The target was the restriction endonuclease subunit S from Planktothrix, or possibly one domain of it.

Target sequence: MSIPPEIEALIEQINRELDEIEELATEGLTIANRFLVLFENNPIFLQISYFFNSVLLYVDKARRDTQNAREQLSQDISPLIISVVIQEVGEYLSTLKGEVSEAKSRTLTYRNRLENLQ

Starting minibinder sequence: MTKEEIRNMTPEEIFEAVRSHLSPEQLELFDYIFPDEDGREAFRFERRFAGDAFVSVVAEILRRARQ

Co-folded model of the target and the binder:
């Protein structure tokens, strides 16, 4: 079966935000690593670097979870249950999008705070 | 503090333990980046998604802070 357009749109929104998070976290990590060199491995900048690394791990996990949801809908699904499966996948992806949006907000906040120290 | 002790702490307890080991200058910077509830949420996020690697980093931070 083909994936419903509203599910495709949700997947695209999630993937777009994950790309943004990855960019923000990579920028934050670059700044934090420079500060680690400048401040002789000050433990506060180690903590900040680790936060952004944790965010990047989350991005990888969320990308895989999104792809698994797409693959679930690409299988042959009984006509008797297809509407229930689509609804369950849609609800799962909506929940995931909320988590991704929260992670983006946190990552942006901490990248901006770190950037302002420069 | 040992990794085993850290492993048995909540993210909130870890957050306070890190803060309590910082010098006044370090603490001012820490609180700017990780203020109050926002900072606790960051530690909850890190514990959830990095698990034991997070414990190891905390142990190293606490070791360095005791300078």
């Amino acid at each position: 079966m083909s994936i419903p357009p509203e599910i495709e749109a949700l997947i695209e929104q999630i993937n777009r935000e994950l790309d943004e998070i990855e960019e923000l976290a990579t920028e934050g990590l670059t700044i934090a690593n420079r500060f680690l060199v400048l401040f002789e491995n000050n433990p506060i900048f180690l903590q900040i670097s680790y936060f952004f690394n944790s965010v990047l791990l989350y991005v990888d996990k969320a990308r895989r979870d999104t792809q698994n949801a797409r693959e679930q809908l690409s299988q042959d699904i009984s006509p008797l249950i297809i509407s229930v499966v689509i609804q369950e996948v849609g609800e799962y992806l909506s929940t995931l999008k909320g988590e991704v949006s929260e992670a983006k907000s946190r990552t942006l906040t901490y990248r901006n705070r770190l950037e302002n120290l420069q | 503090m040992t990794k085993e002790e850290i492993r048995n702490m909540t993210p909130e307890e870890i957050f306070e333990a890190v803060r309590s080991h910082l010098s006044p200058e370090q603490l001012e910077l820490f609180d700017y980046i990780f203020p109050d509830e926002d900072g606790r949420e960051a530690f909850r996020f890190e514990r959830r998604f990095a698990g034991d690697a997070f414990v190891s980093v905390v142990a190293e931070i606490l070791r360095r802070a005791r300078q």

No experiments were involved, and all structures and effects on binding are computational predictions.

The first variant substituted F to V at position 49, in helix 4 of the binder, where the phenyl ring had rested against target Y58 and K61. The predicted gain was large, and this variant became the reference, the design on which later substitutions were made and judged. V49 kept Y58 and met target S54 and L57 in place of K61, while binder Y32 gained a hydrogen bond to the backbone of target R113. Removing the bulky ring may have let the binder settle more closely against the target.

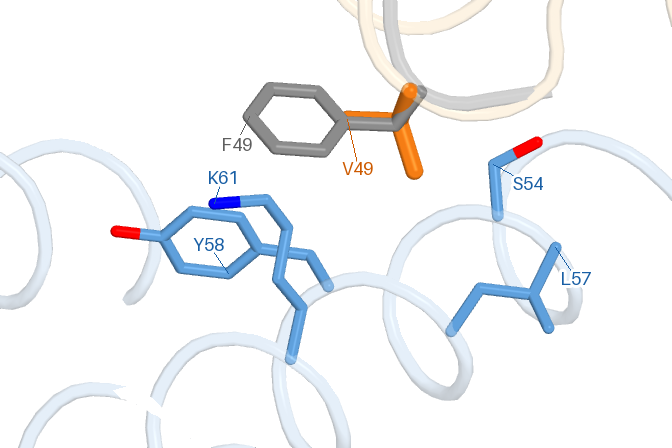
F to V at binder position 49 near target S54, L57, Y58 and K61, with the old side chain in gray, the new one in orange and target residues in blue. Throughout, dashed lines are the polar contacts of just the one model drawn; the text counts only contacts that most of the models share.

In binder helix 3, Y32 lay along target R113 and L117 and formed that backbone hydrogen bond. Substituting Y to F at position 32 was predicted to be deleterious. The ring still touched both residues, but without a hydroxyl the bond was gone, and binder Q26 also left target I44. Either loss could have contributed, although the contacts did not establish a cause.

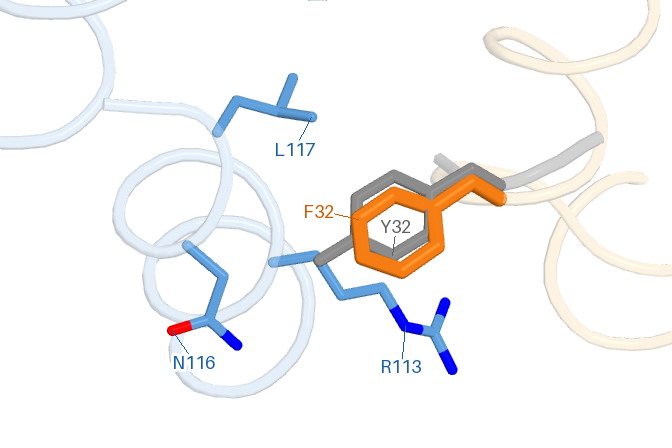
Y to F at binder position 32, with target R113, N116 and L117.

The next substitution was I to L at position 61, in binder helix 5, where isoleucine contacted target P43, L46 and Q47. It was predicted to be neutral, and I61 was retained. Leucine reached P43 and Q47 but not L46, suggesting that a hydrophobic side chain of the same size could serve despite its different branching.

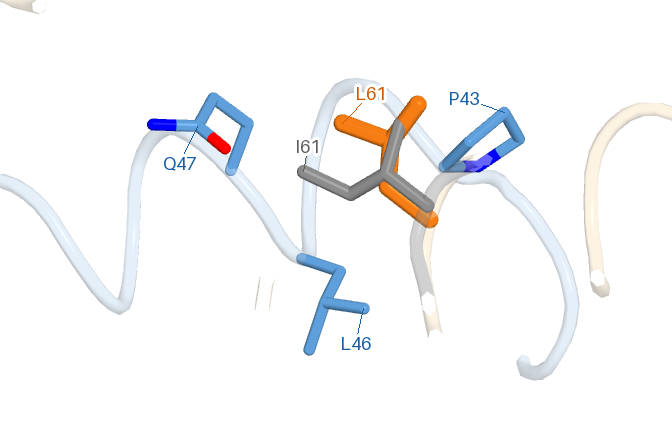
I to L at binder position 61, beside target P43, L46 and Q47.

A further variant substituted F to S at position 43, in binder helix 4, replacing a ring that leaned on target Q47. It scored below the reference. Serine made no lasting contact with the target, and the hydrogen bond from binder E46 to Q47 disappeared. The ring had probably covered Q47 and helped hold it in place, which a small polar residue could not do.

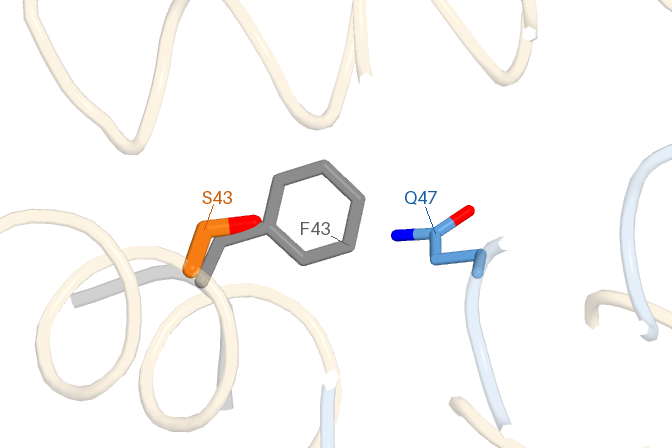
F to S at binder position 43, with target Q47.

Binder V49, which contacted target S54, L57 and Y58, was then examined with the substitution V to N at position 49. Predicted binding was essentially unchanged, and valine stayed. Asparagine touched only Y58, while binder E46 picked up S54. Since a compact polar residue did about as well as a compact hydrophobic one, the earlier gain probably owed more to removing phenylalanine than to valine's own contacts.

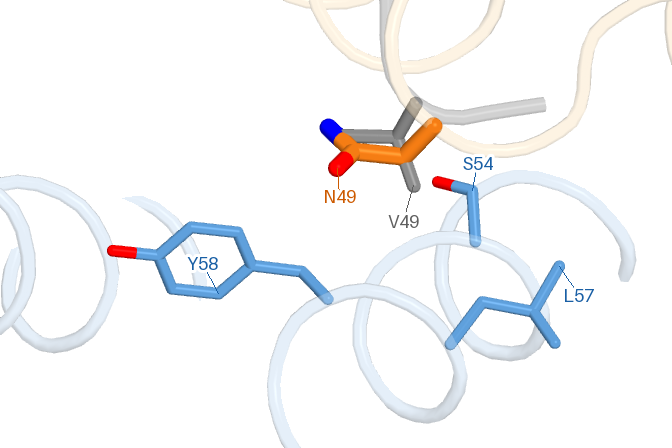
V to N at binder position 49, near target S54, L57 and Y58.

L22, in the binder loop before helix 3, touched target I44. The substitution L to D at position 22 was expected to reduce affinity severely. Aspartate hardly reached I44, and binder Q26 and I61 both lost target P43. A carboxylate is costly to remove from water, and placing one beside this hydrophobic patch probably unsettled the surrounding contacts.

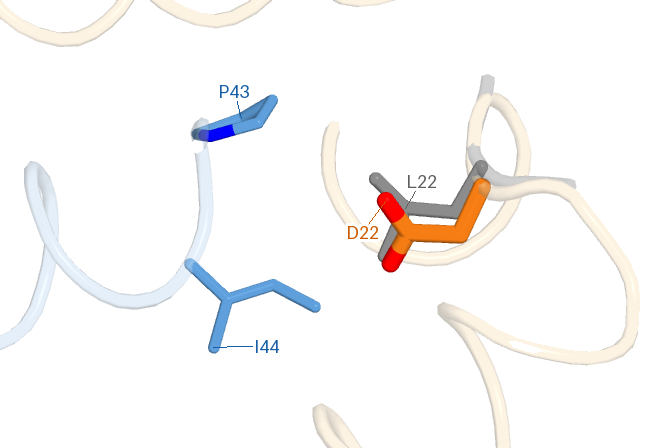
L to D at binder position 22, next to target P43 and I44.

In binder helix 4, F45 nestled among target F51, S54, V55 and Y58. Substituting Y for it, F to Y at position 45, brought a large predicted loss. Tyrosine kept F51 but gave up the others and contacted target R106 instead. The largely hydrophobic site apparently could not accommodate the added hydroxyl, so the ring was displaced.

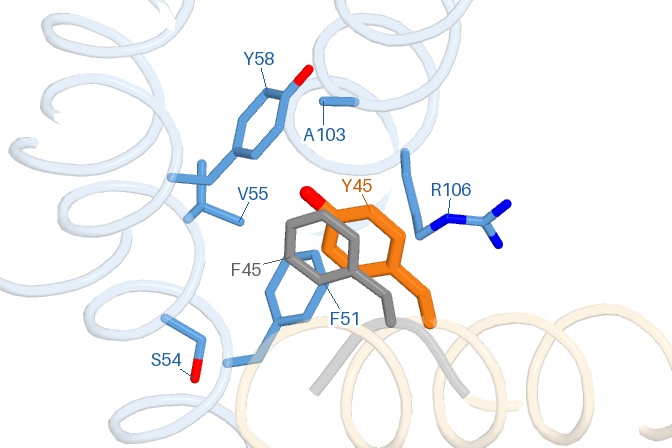
F to Y at binder position 45, among target F51, S54, V55, Y58, A103 and R106.

One turn earlier in that helix, binder A42 faced the rings of target F51 and Y110. The substitution A to V at position 42 was predicted to diminish binding. Valine touched the same rings, but contacts shifted elsewhere, and binder Y32 lost its hydrogen bond to target R113. The space may have suited only a methyl group, with a branched side chain nudging the helices apart.

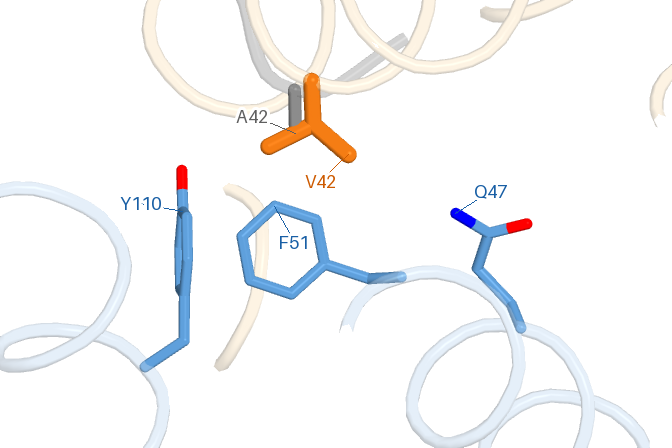
A to V at binder position 42, with target Q47, F51 and Y110.

The following variant substituted L to M at position 29, in binder helix 3, where leucine spanned target I44, F45 and L117. A predicted loss resulted. Methionine kept F45 and L117 but missed I44, which binder Q26 also lost. Both side chains are hydrophobic, so shape was the likely difference, with branched leucine filling this patch better than a flexible, linear chain.

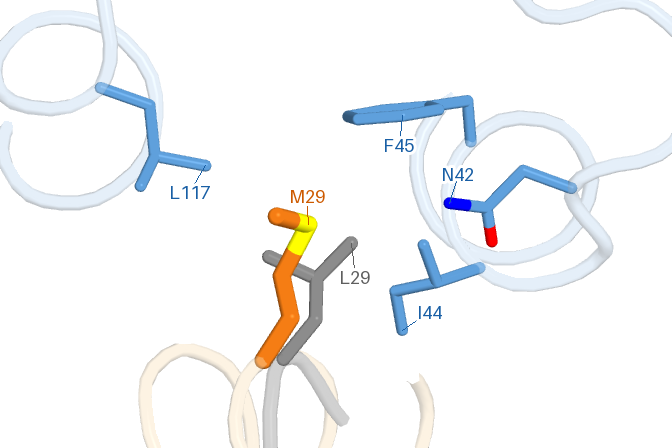
L to M at binder position 29, near target N42, I44, F45 and L117.

E46, in binder helix 4, hydrogen-bonded to target Q47 and lay against target F51. With the substitution E to F at position 46, the variant scored far below the reference. The new ring touched F51 but could not form the hydrogen bond. Binder F34 also lost Q47, and binder D38 lost its backbone hydrogen bond to target Y110. A large nonpolar group beside the Q47 amide probably disturbed the interface well beyond its own position.

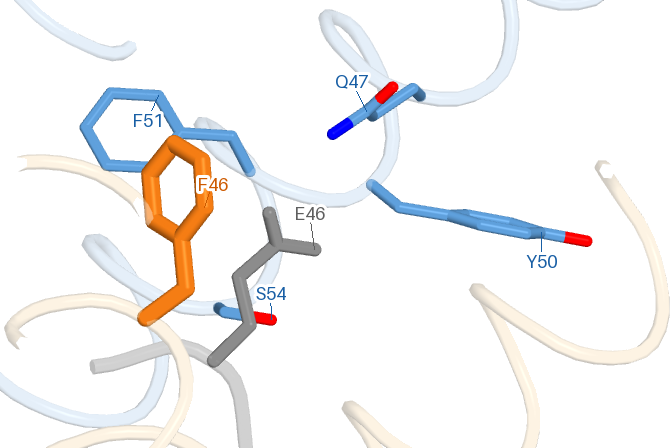
E to F at binder position 46, with target Q47, Y50, F51 and S54.

Another variant substituted F to A at position 45, removing the binder ring that sat among target F51, S54, V55 and Y58. This was predicted to be strongly deleterious. Alanine lost those contacts and only grazed target R106, and binder A42 no longer touched F51. Together with the tyrosine result, this suggested that the site needed to be filled, and by a wholly nonpolar side chain.

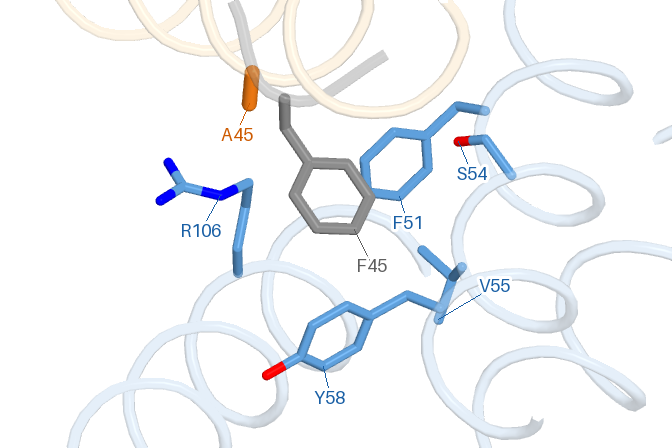
F to A at binder position 45, with target F51, S54, V55, Y58 and R106.

In helix 5, binder I61 still contacted target P43, L46 and Q47 when the substitution I to V at position 61 was made. It was expected to enhance affinity, and the variant, carrying V49 and V61, became the new reference. Valine kept the same partners, and binder R64 gained a contact with P43, although binder E46 lost its hydrogen bond to Q47. Because the larger leucine had been neutral, the shorter side chain may have helped by allowing helix 5 to approach more closely.

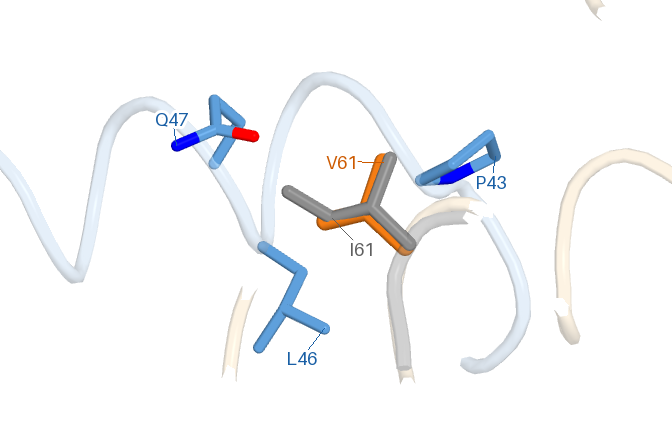
I to V at binder position 61, beside target P43, L46 and Q47.

Binder D38, in helix 4, formed a salt bridge with target R113 and a backbone hydrogen bond to target Y110. The substitution D to P at position 38 was predicted to be neutral and was not adopted. Proline kept the backbone bond but lost the salt bridge, while binder E41 formed one with target R106. The original charge pair may have contributed little, or the new one may have compensated.

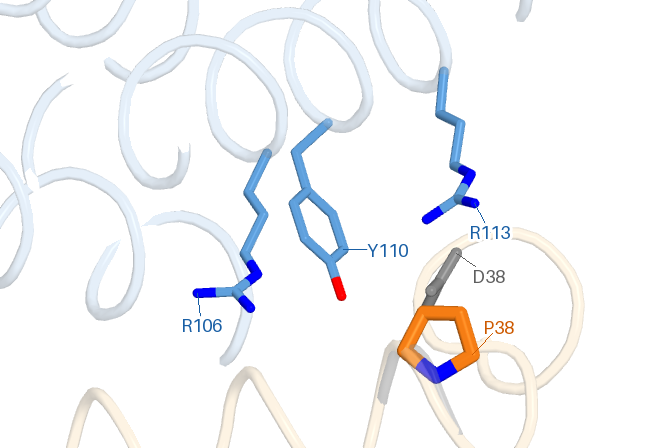
D to P at binder position 38, with target R106, Y110 and R113.

The substitution R to A at position 64 shortened a side chain in binder helix 5 that hydrogen-bonded to the backbone of target E40 and touched target N41, P43 and L46. The variant scored level with the reference, which was kept. Alanine retained only N41 and P43, and binder E60 and V61 lost L46, but binder L22 gained P43 and binder E46 regained its bond to target Q47. The arginine's contacts with this target loop thus seemed replaceable.

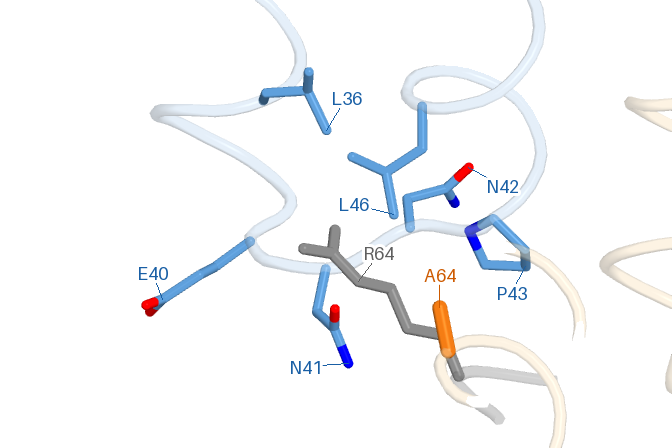
R to A at binder position 64, near target L36, E40, N41, N42, P43 and L46.

Y to F at position 32 was then tested in the reference containing V61, where binder Y32 still touched target R113 and L117 and bonded to the R113 backbone. This time the predicted effect was neutral, and tyrosine remained. The ring held its contacts and the hydrogen bond was again lost, but nothing else shifted. The bond was therefore probably not essential, and the earlier loss may have depended on the accompanying rearrangement.

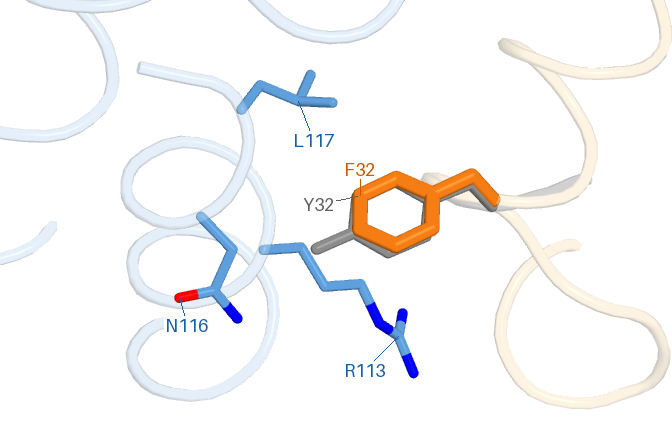
Y to F at binder position 32 in the V61 background, with target R113, N116 and L117.

In this reference, binder E46 touched only target F51. Substituting E to Q at position 46 left the expected affinity about the same, and glutamate was kept. Glutamine maintained that contact and added hydrogen bonds to target Q47 and the F51 backbone. The negative charge appeared dispensable in a polar side chain of this size, while the extra bonds brought no evident advantage.

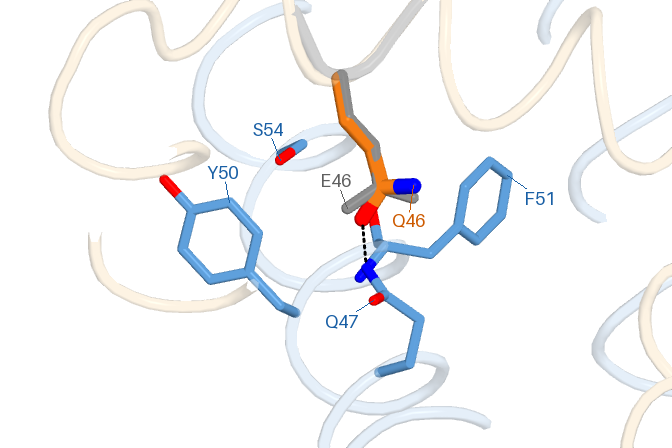
E to Q at binder position 46, with target Q47, Y50, F51 and S54.

The same binder glutamate, lying against target F51, was next substituted E to L at position 46. The predicted loss was large. Leucine touched target Y50 as well as F51, but binder Q26, I33 and V49 lost target I44, Y110 and L57, respectively, and binder E41 came close to the like-charged target E102. As with phenylalanine, a nonpolar residue seemed to shift the binder unfavorably, despite the aromatic surroundings.

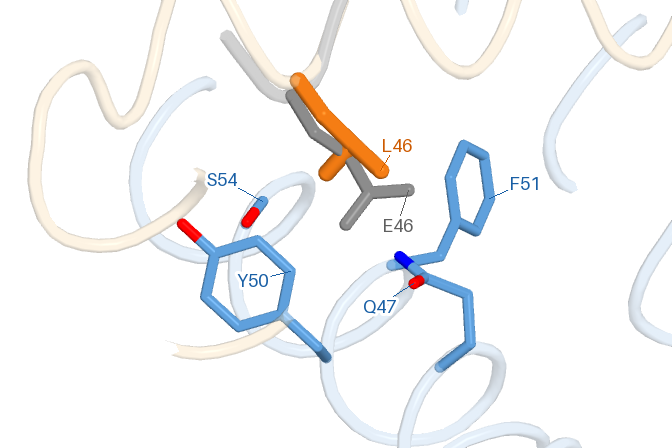
E to L at binder position 46, with target Q47, Y50, F51 and S54.

The substitution E to R at position 46 lengthened the binder side chain next to target F51 and reversed its charge. It was expected to reduce affinity, though less than leucine had. Arginine kept F51 and hydrogen-bonded to target Q47, but binder F43 lost Q47 and binder R64 lost target P43. Polarity alone was apparently insufficient, and either the length or the positive charge could have been responsible.

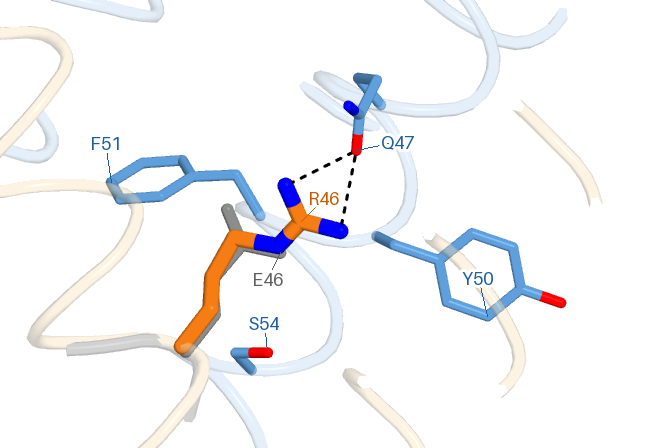
E to R at binder position 46, with target Q47, Y50, F51 and S54.

P35, in the binder loop between helices 3 and 4, rested against target R113. The substitution P to D at position 35 was predicted to be neutral and was not carried forward. Aspartate formed a salt bridge with R113, but binder D38 lost its own, so one charge pair had probably just replaced another.

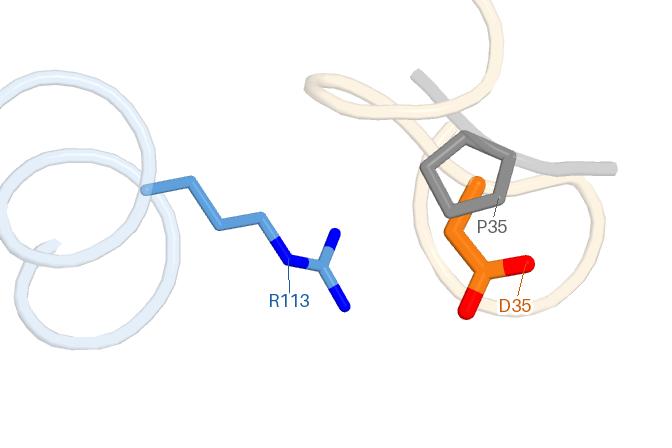
P to D at binder position 35, with target R113.

The best design overall combined F to V at position 49 with I to V at position 61. It scored far above the starting design, and its interface was predicted with confidence.

Final sequence: MTKEEIRNMTPEEIFEAVRSHLSPEQLELFDYIFPDEDGREAFRFERRVAGDAFVSVVAEVLRRARQ

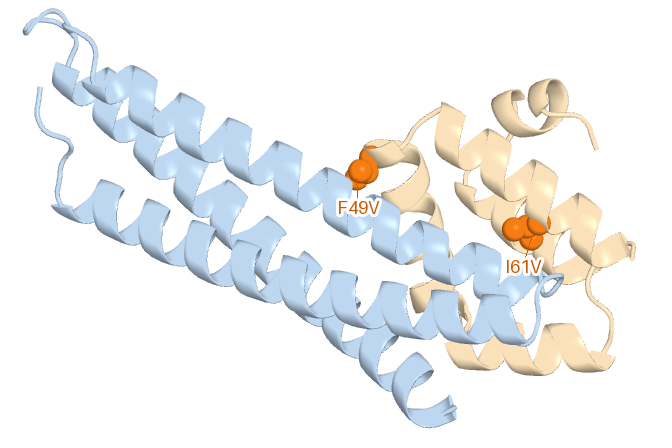
The final complex, with the target in pale blue, the binder in pale orange and the side chains that differ from the start as orange spheres.

For this target, the predictions favored closely fitted hydrophobic side chains. Binder position 45 called for phenylalanine against target F51, S54, V55 and Y58, and position 42 for alanine against target F51 and Y110. Leucine was preferred at binder positions 22 and 29, around target I44, and phenylalanine at position 43, over target Q47. Compact residues were favored at binder position 49, where valine or asparagine served, and at position 61, where valine did best. Binder position 46 suited a medium-sized polar residue, glutamate or glutamine, and tyrosine was the safer choice at position 32. Binder F30, I33 and F34 also contacted the target but were never varied.

The predictions argued against a negative charge at binder position 22, a hydroxyl or a cavity at 45, added bulk at 42, a phenyl ring at 49, and nonpolar residues or arginine at 46. The substitutions at binder positions 35, 38 and 64 were tolerated, and adding a salt bridge or hydrogen bond did not in itself improve predicted binding.